Target, a flagellar system protein: MYTLNNELENLLTNVVNQAQQGGKVMLDSVPVDPNMLNQFQSTMPQVKEQMKAAGKDPVLLMPPQLRPLLARYARLFAPGLHVLSYNEVPDELELKIMGALM

Starting nanobody binder, numbered sequentially along its chain: QVQLVESGGGLVQAEGSLRLSCLVSGDTFRYISVGWYRQAPGKQREFVARIIGPDTISYADSVRGRFTISKDNSKKTLYLQMGSLQPEDTAVYYCRLQGYGDYWGQGTQVTVSS

Predicted structure:
């Protein structure tokens, strides 16, 4: 599976936290800056294809508060990239990290 | 390389308590999960408890409410506080670190007498 790069995770966490402090934003509708959207459009398909080329199911693992937002963009930019939060990992799932989404 | 060393095992009477420690040394770059597993004689190794990411904790059903996993990052130490111990908790207990690598300790014996 892949994780989020630490810098990306921190940036997204700040965006989601700030939007939630406003009190009225659905987690999957948090606005992100256009440069980040362009980054996801290019990087999410690459991560999906890299895992498929290694013979692995494409899984992106992240903190719970980011899952709704990242699942939306994965559906848009990389259909078939599965998005999991830490609390959704089954006991039997192999926890092997291959890289990080940049 | 990562090394894991368990300690704190021993003989304890039923309903007793024990605390296991796991000292983590070496380069722990990009791990995702730290946890405890156990293996009783003649049985397969089984999951006990783990921490995924910074603070997501899960327990096997058989130990939930009796065992508490914790970590102290400053001491590089993983703990398992075991309470209300029963004879069926008798096993070798292993700590495990998962991420880019998969590392096991050598194990510590826990024996619960009736």
């Amino acid at each position: 599976m892949y994780t989020l790069n630490n810098e990306l995770e921190n940036l997204l966490t700040n965006v989601v936290n700030q939007a939630q402090q406003g009190g009225k934003v659905m987690l999957d509708s948090v606005p992100v800056d256009p440069n980040m959207l362009n980054q996801f459009q290019s990087t999410m398909p690459q991560v999906k294809e890299q895992m498929k080329a290694a013979g692995k199911d494409p899984v992106l693992l992240m903190p719970p508060q980011l899952r709704p937002l990242l699942a939306r963009y994965a559906r848009l930019f990389a259909p078939g990239l599965h998005v999991l939060s830490y609390n959704e990992v089954p006991d039997e799932l192999e926890l092997k990290i291959m890289g990080a989404l940049m | 390389q990562v090394q894991l060393v368990e300690s704190g095992g021993g003989l304890v009477q039923a309903e007793g308590s024990l605390r296991l420690s796991c000292l983590v040394s070496g380069d722990t770059f990009r791990y995702i999960s730290v946890g405890w597993y156990r293996q009783a004689p003649g049985k397969q190794r089984e999951f006990v408890a783990r921490i995924i990411g910074p603070d997501t904790i899960s327990y096997a059903d058989s130990v939930r409410g009796r065992f508490t996993i914790s970590k102290d990052n400053s001491k590089k130490t993983l703990y398992l506080q075991m309470g209300s111990l029963q004879p069926e908790d008798t096993a070798v207990y292993y700590c495990r670190l998962q991420g880019y690598g998969d590392y096991w300790g050598q194990g510590t014996q826990v024996t619960v007498s009736s």

All structures and binding outcomes here were computed predictions, not measurements.

## Variant 1: Y31F/S33A

Y31F/S33A helped predicted binding. Binder position 31, in CDR1, had no stable target contact before or after, and position 33 only grazed target L95 as either serine or alanine. Each substitution removed a hydroxyl, but the contacts did not explain the gain. Both were carried forward, making this variant the parent.

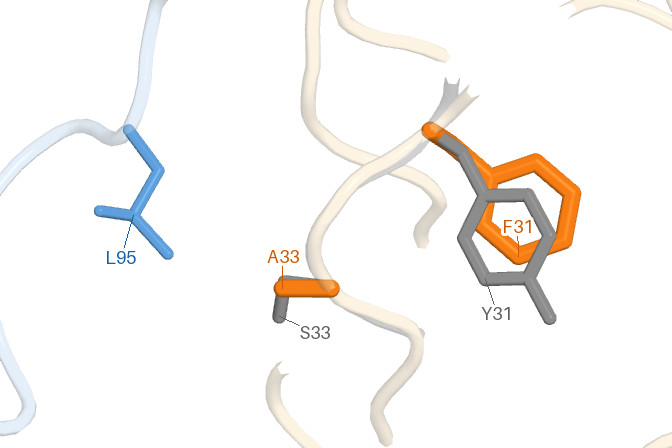
Binder Y31F/S33A with target L95, showing old side chains in gray, new ones in orange and target residues in blue. Only one of the repeated predictions is pictured each time, with dashes for its possible hydrogen bonds; the discussion ignores those that don't recur across predictions.

## Variant 2: T56I/S58G

The T56I/S58G variant was predicted to bind far less tightly than the parent. In CDR2, binder T56 had rested against target Y86 and N87, while binder S58 had brushed target D91. The variant could not be placed reliably on the target. Lost hydroxyls or added flexibility from glycine may have been responsible.

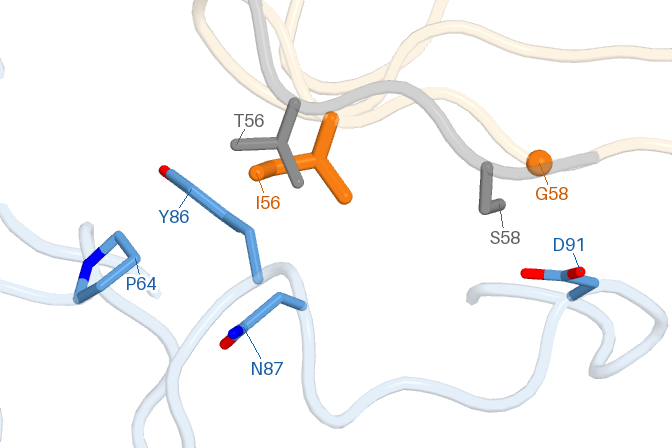
Binder T56I/S58G with target P64, Y86, N87 and D91.

## Variant 3: R50L/G53I

R50L/G53I severely impaired modelled binding. In CDR2, binder R50 had hydrogen-bonded to the backbone of target P90 and D91, and binder G53 had lightly touched target Y86. No dependable binding mode remained. Leucine cannot make those side-chain hydrogen bonds, and isoleucine may have crowded the space around position 53.

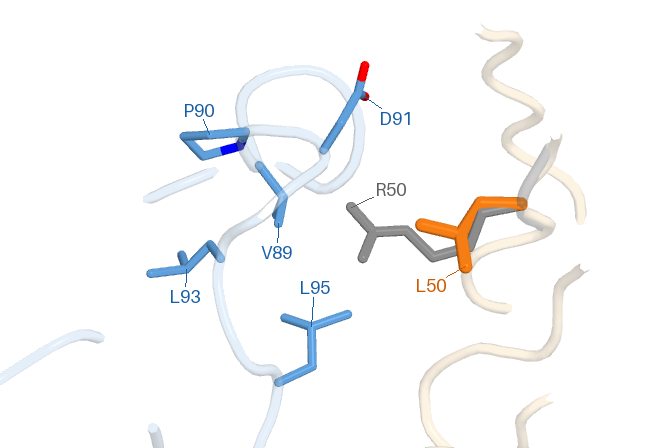
Binder R50L overlaid on the parent's pose, with target V89, P90, D91, L93 and L95.

## Variant 4: R50Y

Next came R50Y, which badly hurt predicted binding and left the binder's placement uncertain. This single substitution isolated binder R50. Its long, positive side chain probably suited the backbone carbonyls and acidic surroundings of target P90 and D91 in a way that a rigid, neutral tyrosine could not.

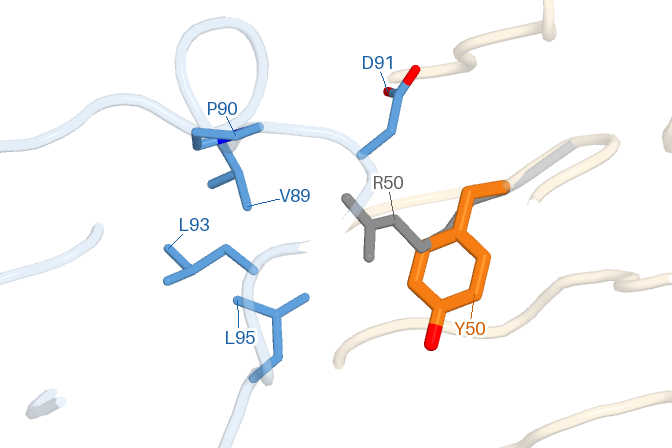
Binder R50Y overlaid on the parent's pose, with target V89, P90, D91, L93 and L95.

## Variant 5: R30S/Q98V

The R30S/Q98V variant had much weaker computed binding than the parent. Binder R30, in CDR1, had made no lasting target contact, whereas binder Q98, in CDR3, had lain against target L95. No convincing complex emerged. The shorter, branched valine may have fitted poorly, although an effect of R30S could not be excluded.

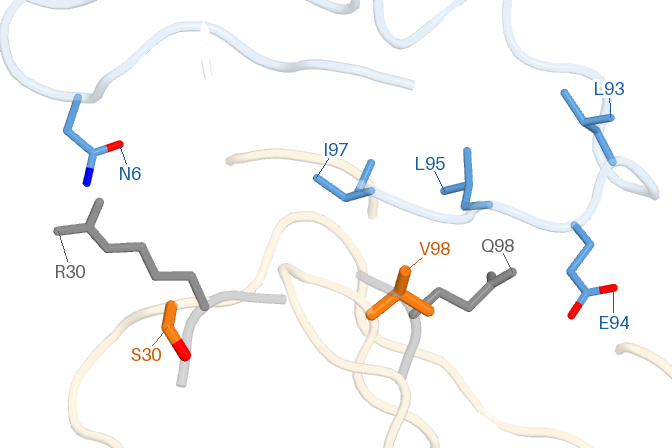
Binder R30S/Q98V with target N6, L93, E94, L95 and I97.

## Variant 6: A33P/I52Y

A33P/I52Y was expected to impair binding greatly. Binder I52, in CDR2, had nestled against a hydrophobic patch of target Y86, V89 and L95, with binder A33 at its edge. The variant found no reliable orientation. Tyrosine may have been too large for this patch, or proline may have distorted CDR1.

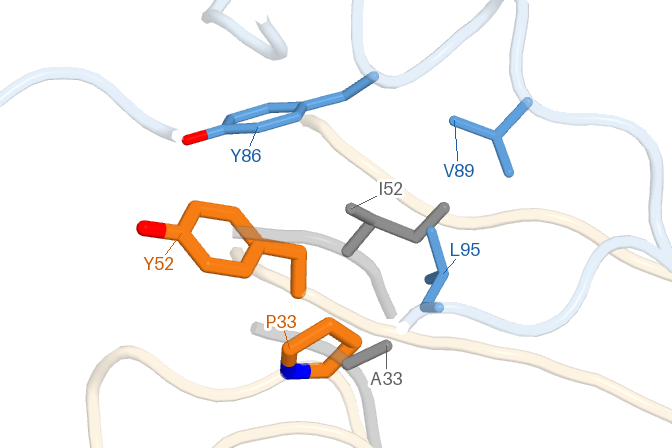
Binder A33P/I52Y overlaid on the parent's pose, with target Y86, V89 and L95.

## Variant 7: R30T/G99Q

R30T/G99Q hurt modelled binding sharply. Binder R30 had no regular partner, but binder G99, in CDR3, had formed a backbone-to-backbone hydrogen bond with target I97. The new complex was too uncertain to interpret. Glycine plausibly allowed a close approach of the two chains that a side chain obstructed.

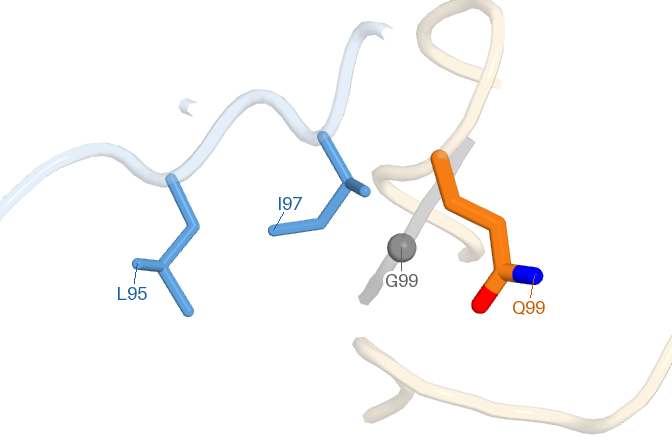
Binder G99Q with target L95 and I97.

## Variant 8: S58D/Y100L

The S58D/Y100L variant was predicted to hold the target far more weakly than the parent, with no well-defined pose. Binder S58 had skimmed target D91, so aspartate there risked charge repulsion. Binder Y100, in CDR3, had covered target I97 and G99, which leucine may have done less well than a flat ring.

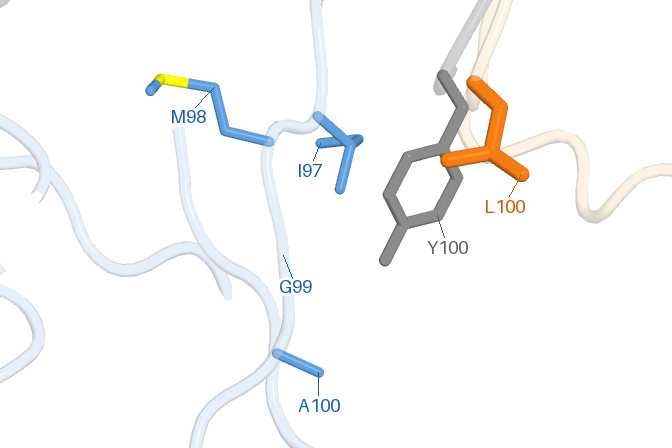
Binder Y100L overlaid on the parent's pose, with target I97, M98, G99 and A100.

## Variant 9: R30T/I32Y

R30T/I32Y strongly impaired computed binding, and no trustworthy placement was found. In CDR1, binder I32 had sat against target Y86, L95 and I97, while binder R30 had lacked a steady contact. An oversized ring at position 32 was a plausible cause, but R30T was never tested alone.

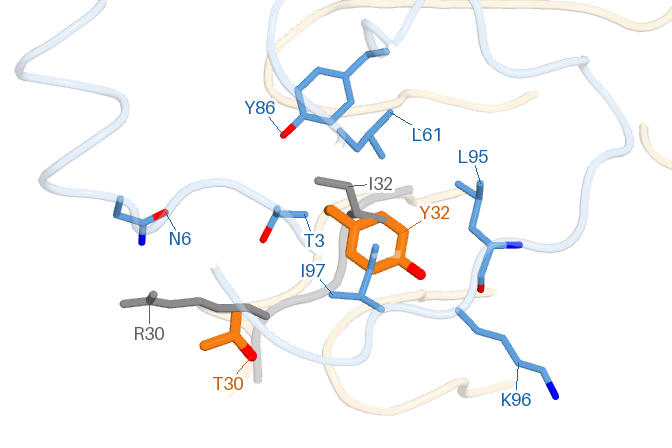
Binder R30T/I32Y with target residues including Y86, L95 and I97.

## Variant 10: I52T/Y100V

I52T/Y100V hurt predicted binding severely. Binder I52 had contacted target Y86, V89 and L95, and binder Y100 had contacted target I97 and G99. The variant's position was unresolved. Threonine brought polarity to a hydrophobic site and valine had less reach than tyrosine, so either could have weakened packing.

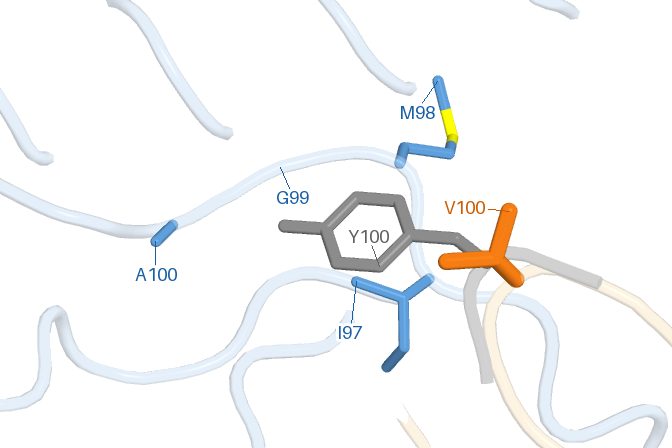
Binder Y100V with target I97, M98, G99 and A100.

## Variant 11: F29S

The F29S variant was predicted to bind more tightly than the parent. Neither side chain at this CDR1 position consistently touched the target, and binder I32 actually lost its packing against target L95. The contacts did not account for the gain, though a small polar residue may have let the loop settle differently. F29S joined Y31F/S33A in the new parent.

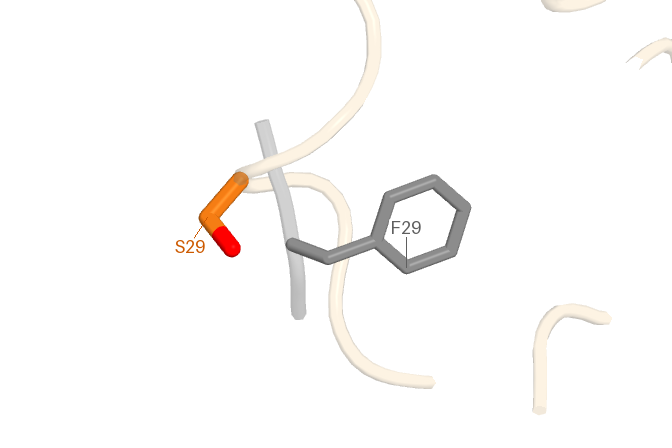
Binder F29S, with the earlier binder overlaid on the variant's pose and no target residue near enough to draw.

## Variant 12: T56V/S58A

T56V/S58A greatly impaired modelled binding. In CDR2, binder V56 kept threonine's packing against target Y86 and N87. Binder S58 had hydrogen-bonded to target D91 in this parent, whereas A58 only grazed it. Losing that bond may have mattered, but earlier parents had lacked it, and the hydroxyl at binder position 56 was removed too.

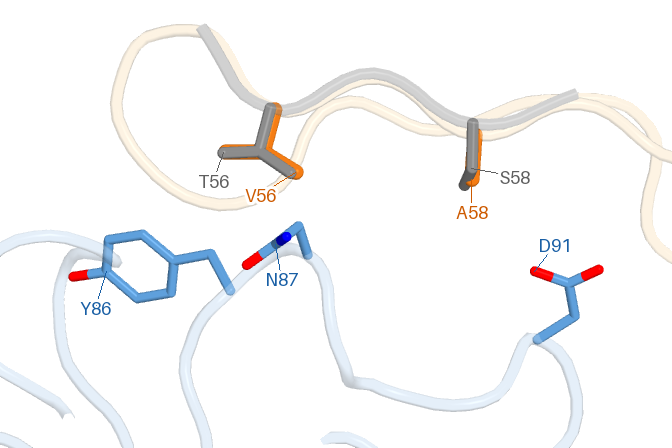
Binder T56V/S58A with target Y86, N87 and D91.

## Variant 13: I32T/G53A

Then came I32T/G53A, which badly hurt computed binding. Binder I32 had leaned on target Y86 and I97, and binder G53 had just reached target Y86. No reliable complex resulted. Threonine may have supplied too little hydrophobic surface, or alanine may have strained a CDR2 conformation that favored glycine.

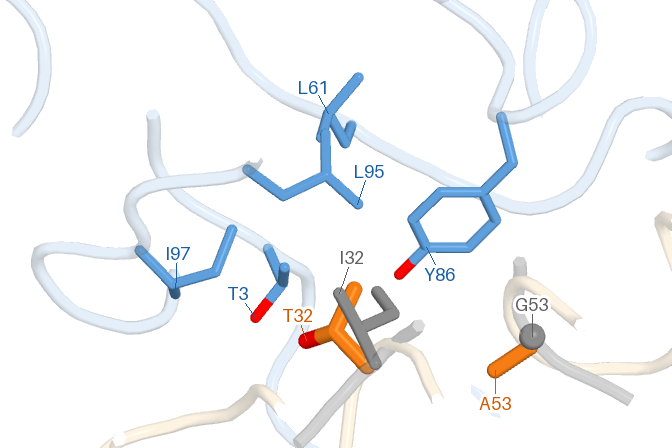
Binder I32T/G53A with target T3, L61, Y86, L95 and I97.

## Variant 14: I32E/G99I

The I32E/G99I variant was expected to bind much less tightly than the parent. Binder I32 had packed against target Y86 and I97, but E32 only brushed the tyrosine. Binder I99 packed against target I97, replacing glycine's backbone hydrogen bond.

The pose shifted: binder Y100 took over the backbone pairing with target I97, and binder R30 hydrogen-bonded to target N6 and the backbone of target L4. These new bonds apparently could not offset a charge beside a hydrophobic patch and a displaced CDR3.

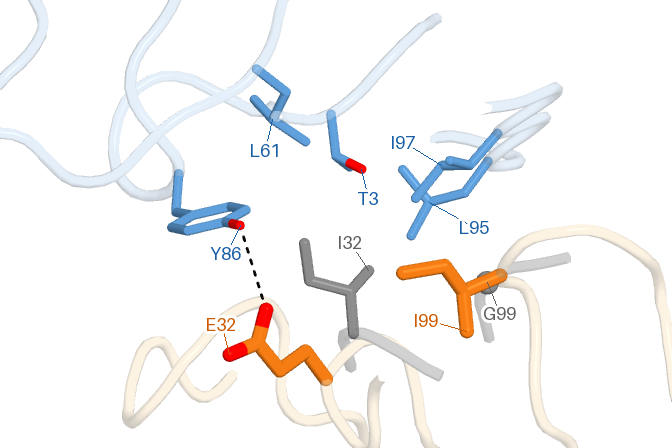
Binder I32E/G99I with target T3, L61, Y86, L95 and I97.

## Variant 15: V34I/G101Y

V34I/G101Y improved predicted binding. Neither binder position 34, in CDR1, nor 101, in CDR3, made a persistent target contact before or after, so direct contacts offered no explanation. The larger side chains may have steadied the neighboring binding residues. Both substitutions were carried into the new parent.

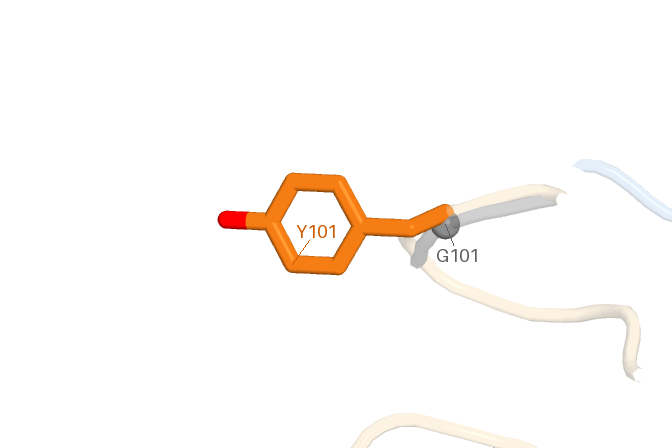
Binder G101Y, with no target residue near enough to draw.

## Variant 16: R96L

R96L hurt modelled binding greatly. Binder R96, in CDR3, had formed a salt bridge with target E94, and the leucine variant could not be positioned with confidence. The positive charge probably mattered, perhaps also by offsetting repulsion between target E94 and nearby binder D102.

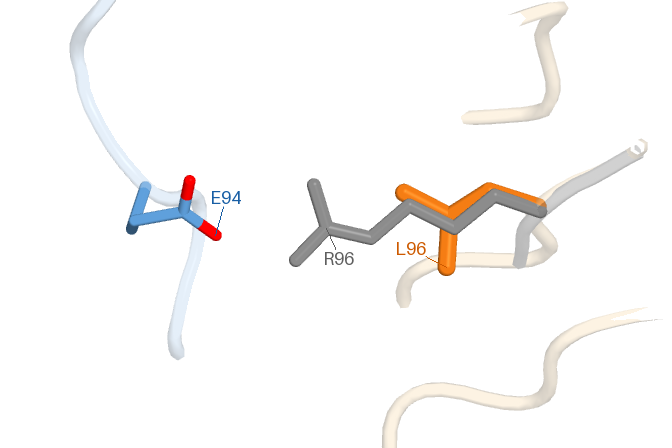
Binder R96L overlaid on the parent's pose, with target E94.

## Variant 17: R96G/Y100T

The R96G/Y100T variant had far weaker predicted binding than the parent and no credible pose. Glycine removed the charge that had paired with target E94. Binder Y100 had made a backbone hydrogen bond to target K96 and spanned target I97, M98 and G99, probably too long a stretch for threonine. Since replacing binder R96 alone had already been damaging, the contribution of Y100T remained unclear.

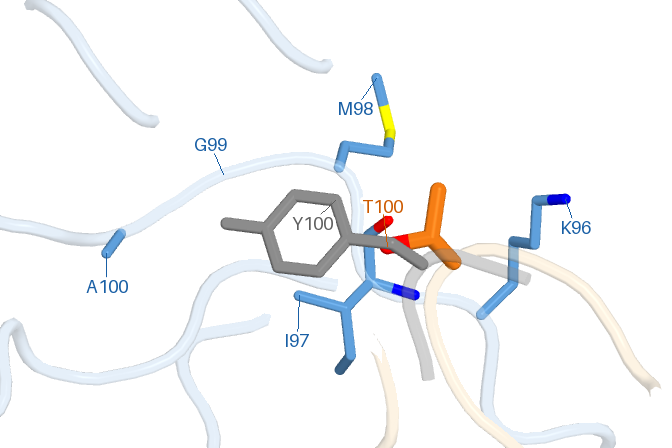
Binder Y100T overlaid on the parent's pose, with target K96, I97, M98, G99 and A100.

## Variant 18: T56Y/S58Y

T56Y/S58Y sharply impaired computed binding. In CDR2, binder position 56 kept its packing against target Y86 but traded target N87 for P64. Binder S58 had only skimmed target D91, whereas Y58 hydrogen-bonded to the backbone of target Y86 and N87 and rested on the latter. Binder P54 also gained contact with target Y86.

However, binder R96 lost its salt bridge to target E94, and binder D102 no longer lay near that glutamate. The bulky rings may have added CDR2 contacts at the expense of the CDR3 fit.

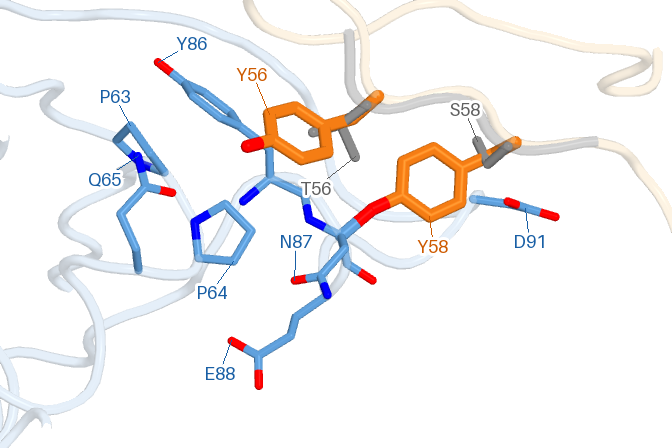
Binder T56Y/S58Y with target residues including P64, Y86, N87 and D91.

## The resulting design

The best design was variant 15, carrying F29S/Y31F/S33A/V34I/G101Y. Its interface was confidently modelled, and its predicted binding was far better than that of the starting nanobody.

Final sequence: QVQLVESGGGLVQAEGSLRLSCLVSGDTSRFIAIGWYRQAPGKQREFVARIIGPDTISYADSVRGRFTISKDNSKKTLYLQMGSLQPEDTAVYYCRLQGYYDYWGQGTQVTVSS

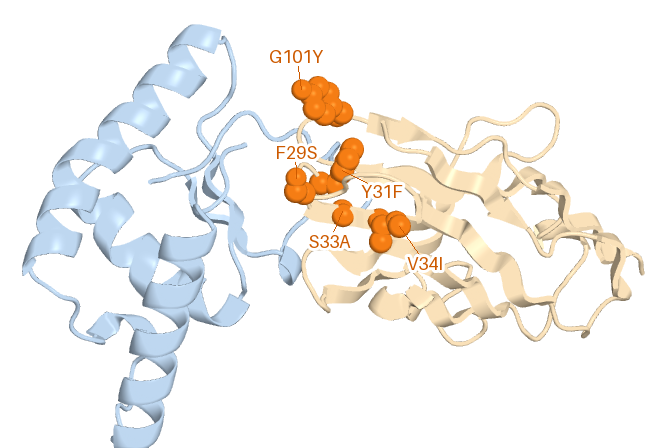
The whole final complex, with the target pale blue, the binder pale orange and side chains that differ from the start as orange spheres.

## What this target wants

The predictions favored medium-sized hydrophobic side chains, binder I32 and I52, against the patch of target Y86, V89, L95 and I97. They also favored arginine at binder 50, for the backbone around target P90, and at binder 96, for target E94. Single substitutions supported these arginines, while the other interface preferences rested on paired changes or contacts alone.

In CDR3, the favored arrangement had binder Q98 against target L95, binder G99 pairing backbones with target I97, and aromatic binder Y100 along target I97 to G99. Small hydroxyl-bearing residues suited binder 56 and 58, and framework F47 of the binder lay against target D91.

The predictions argued against replacing either arginine, putting bulky or polar residues at binder 32 or 52, adding a side chain at 99, shrinking 100, or placing large rings at 56 and 58. Every predicted gain came from CDR1 or CDR3 positions with little or no target contact, which favored keeping the contacting residues and varying their neighbors.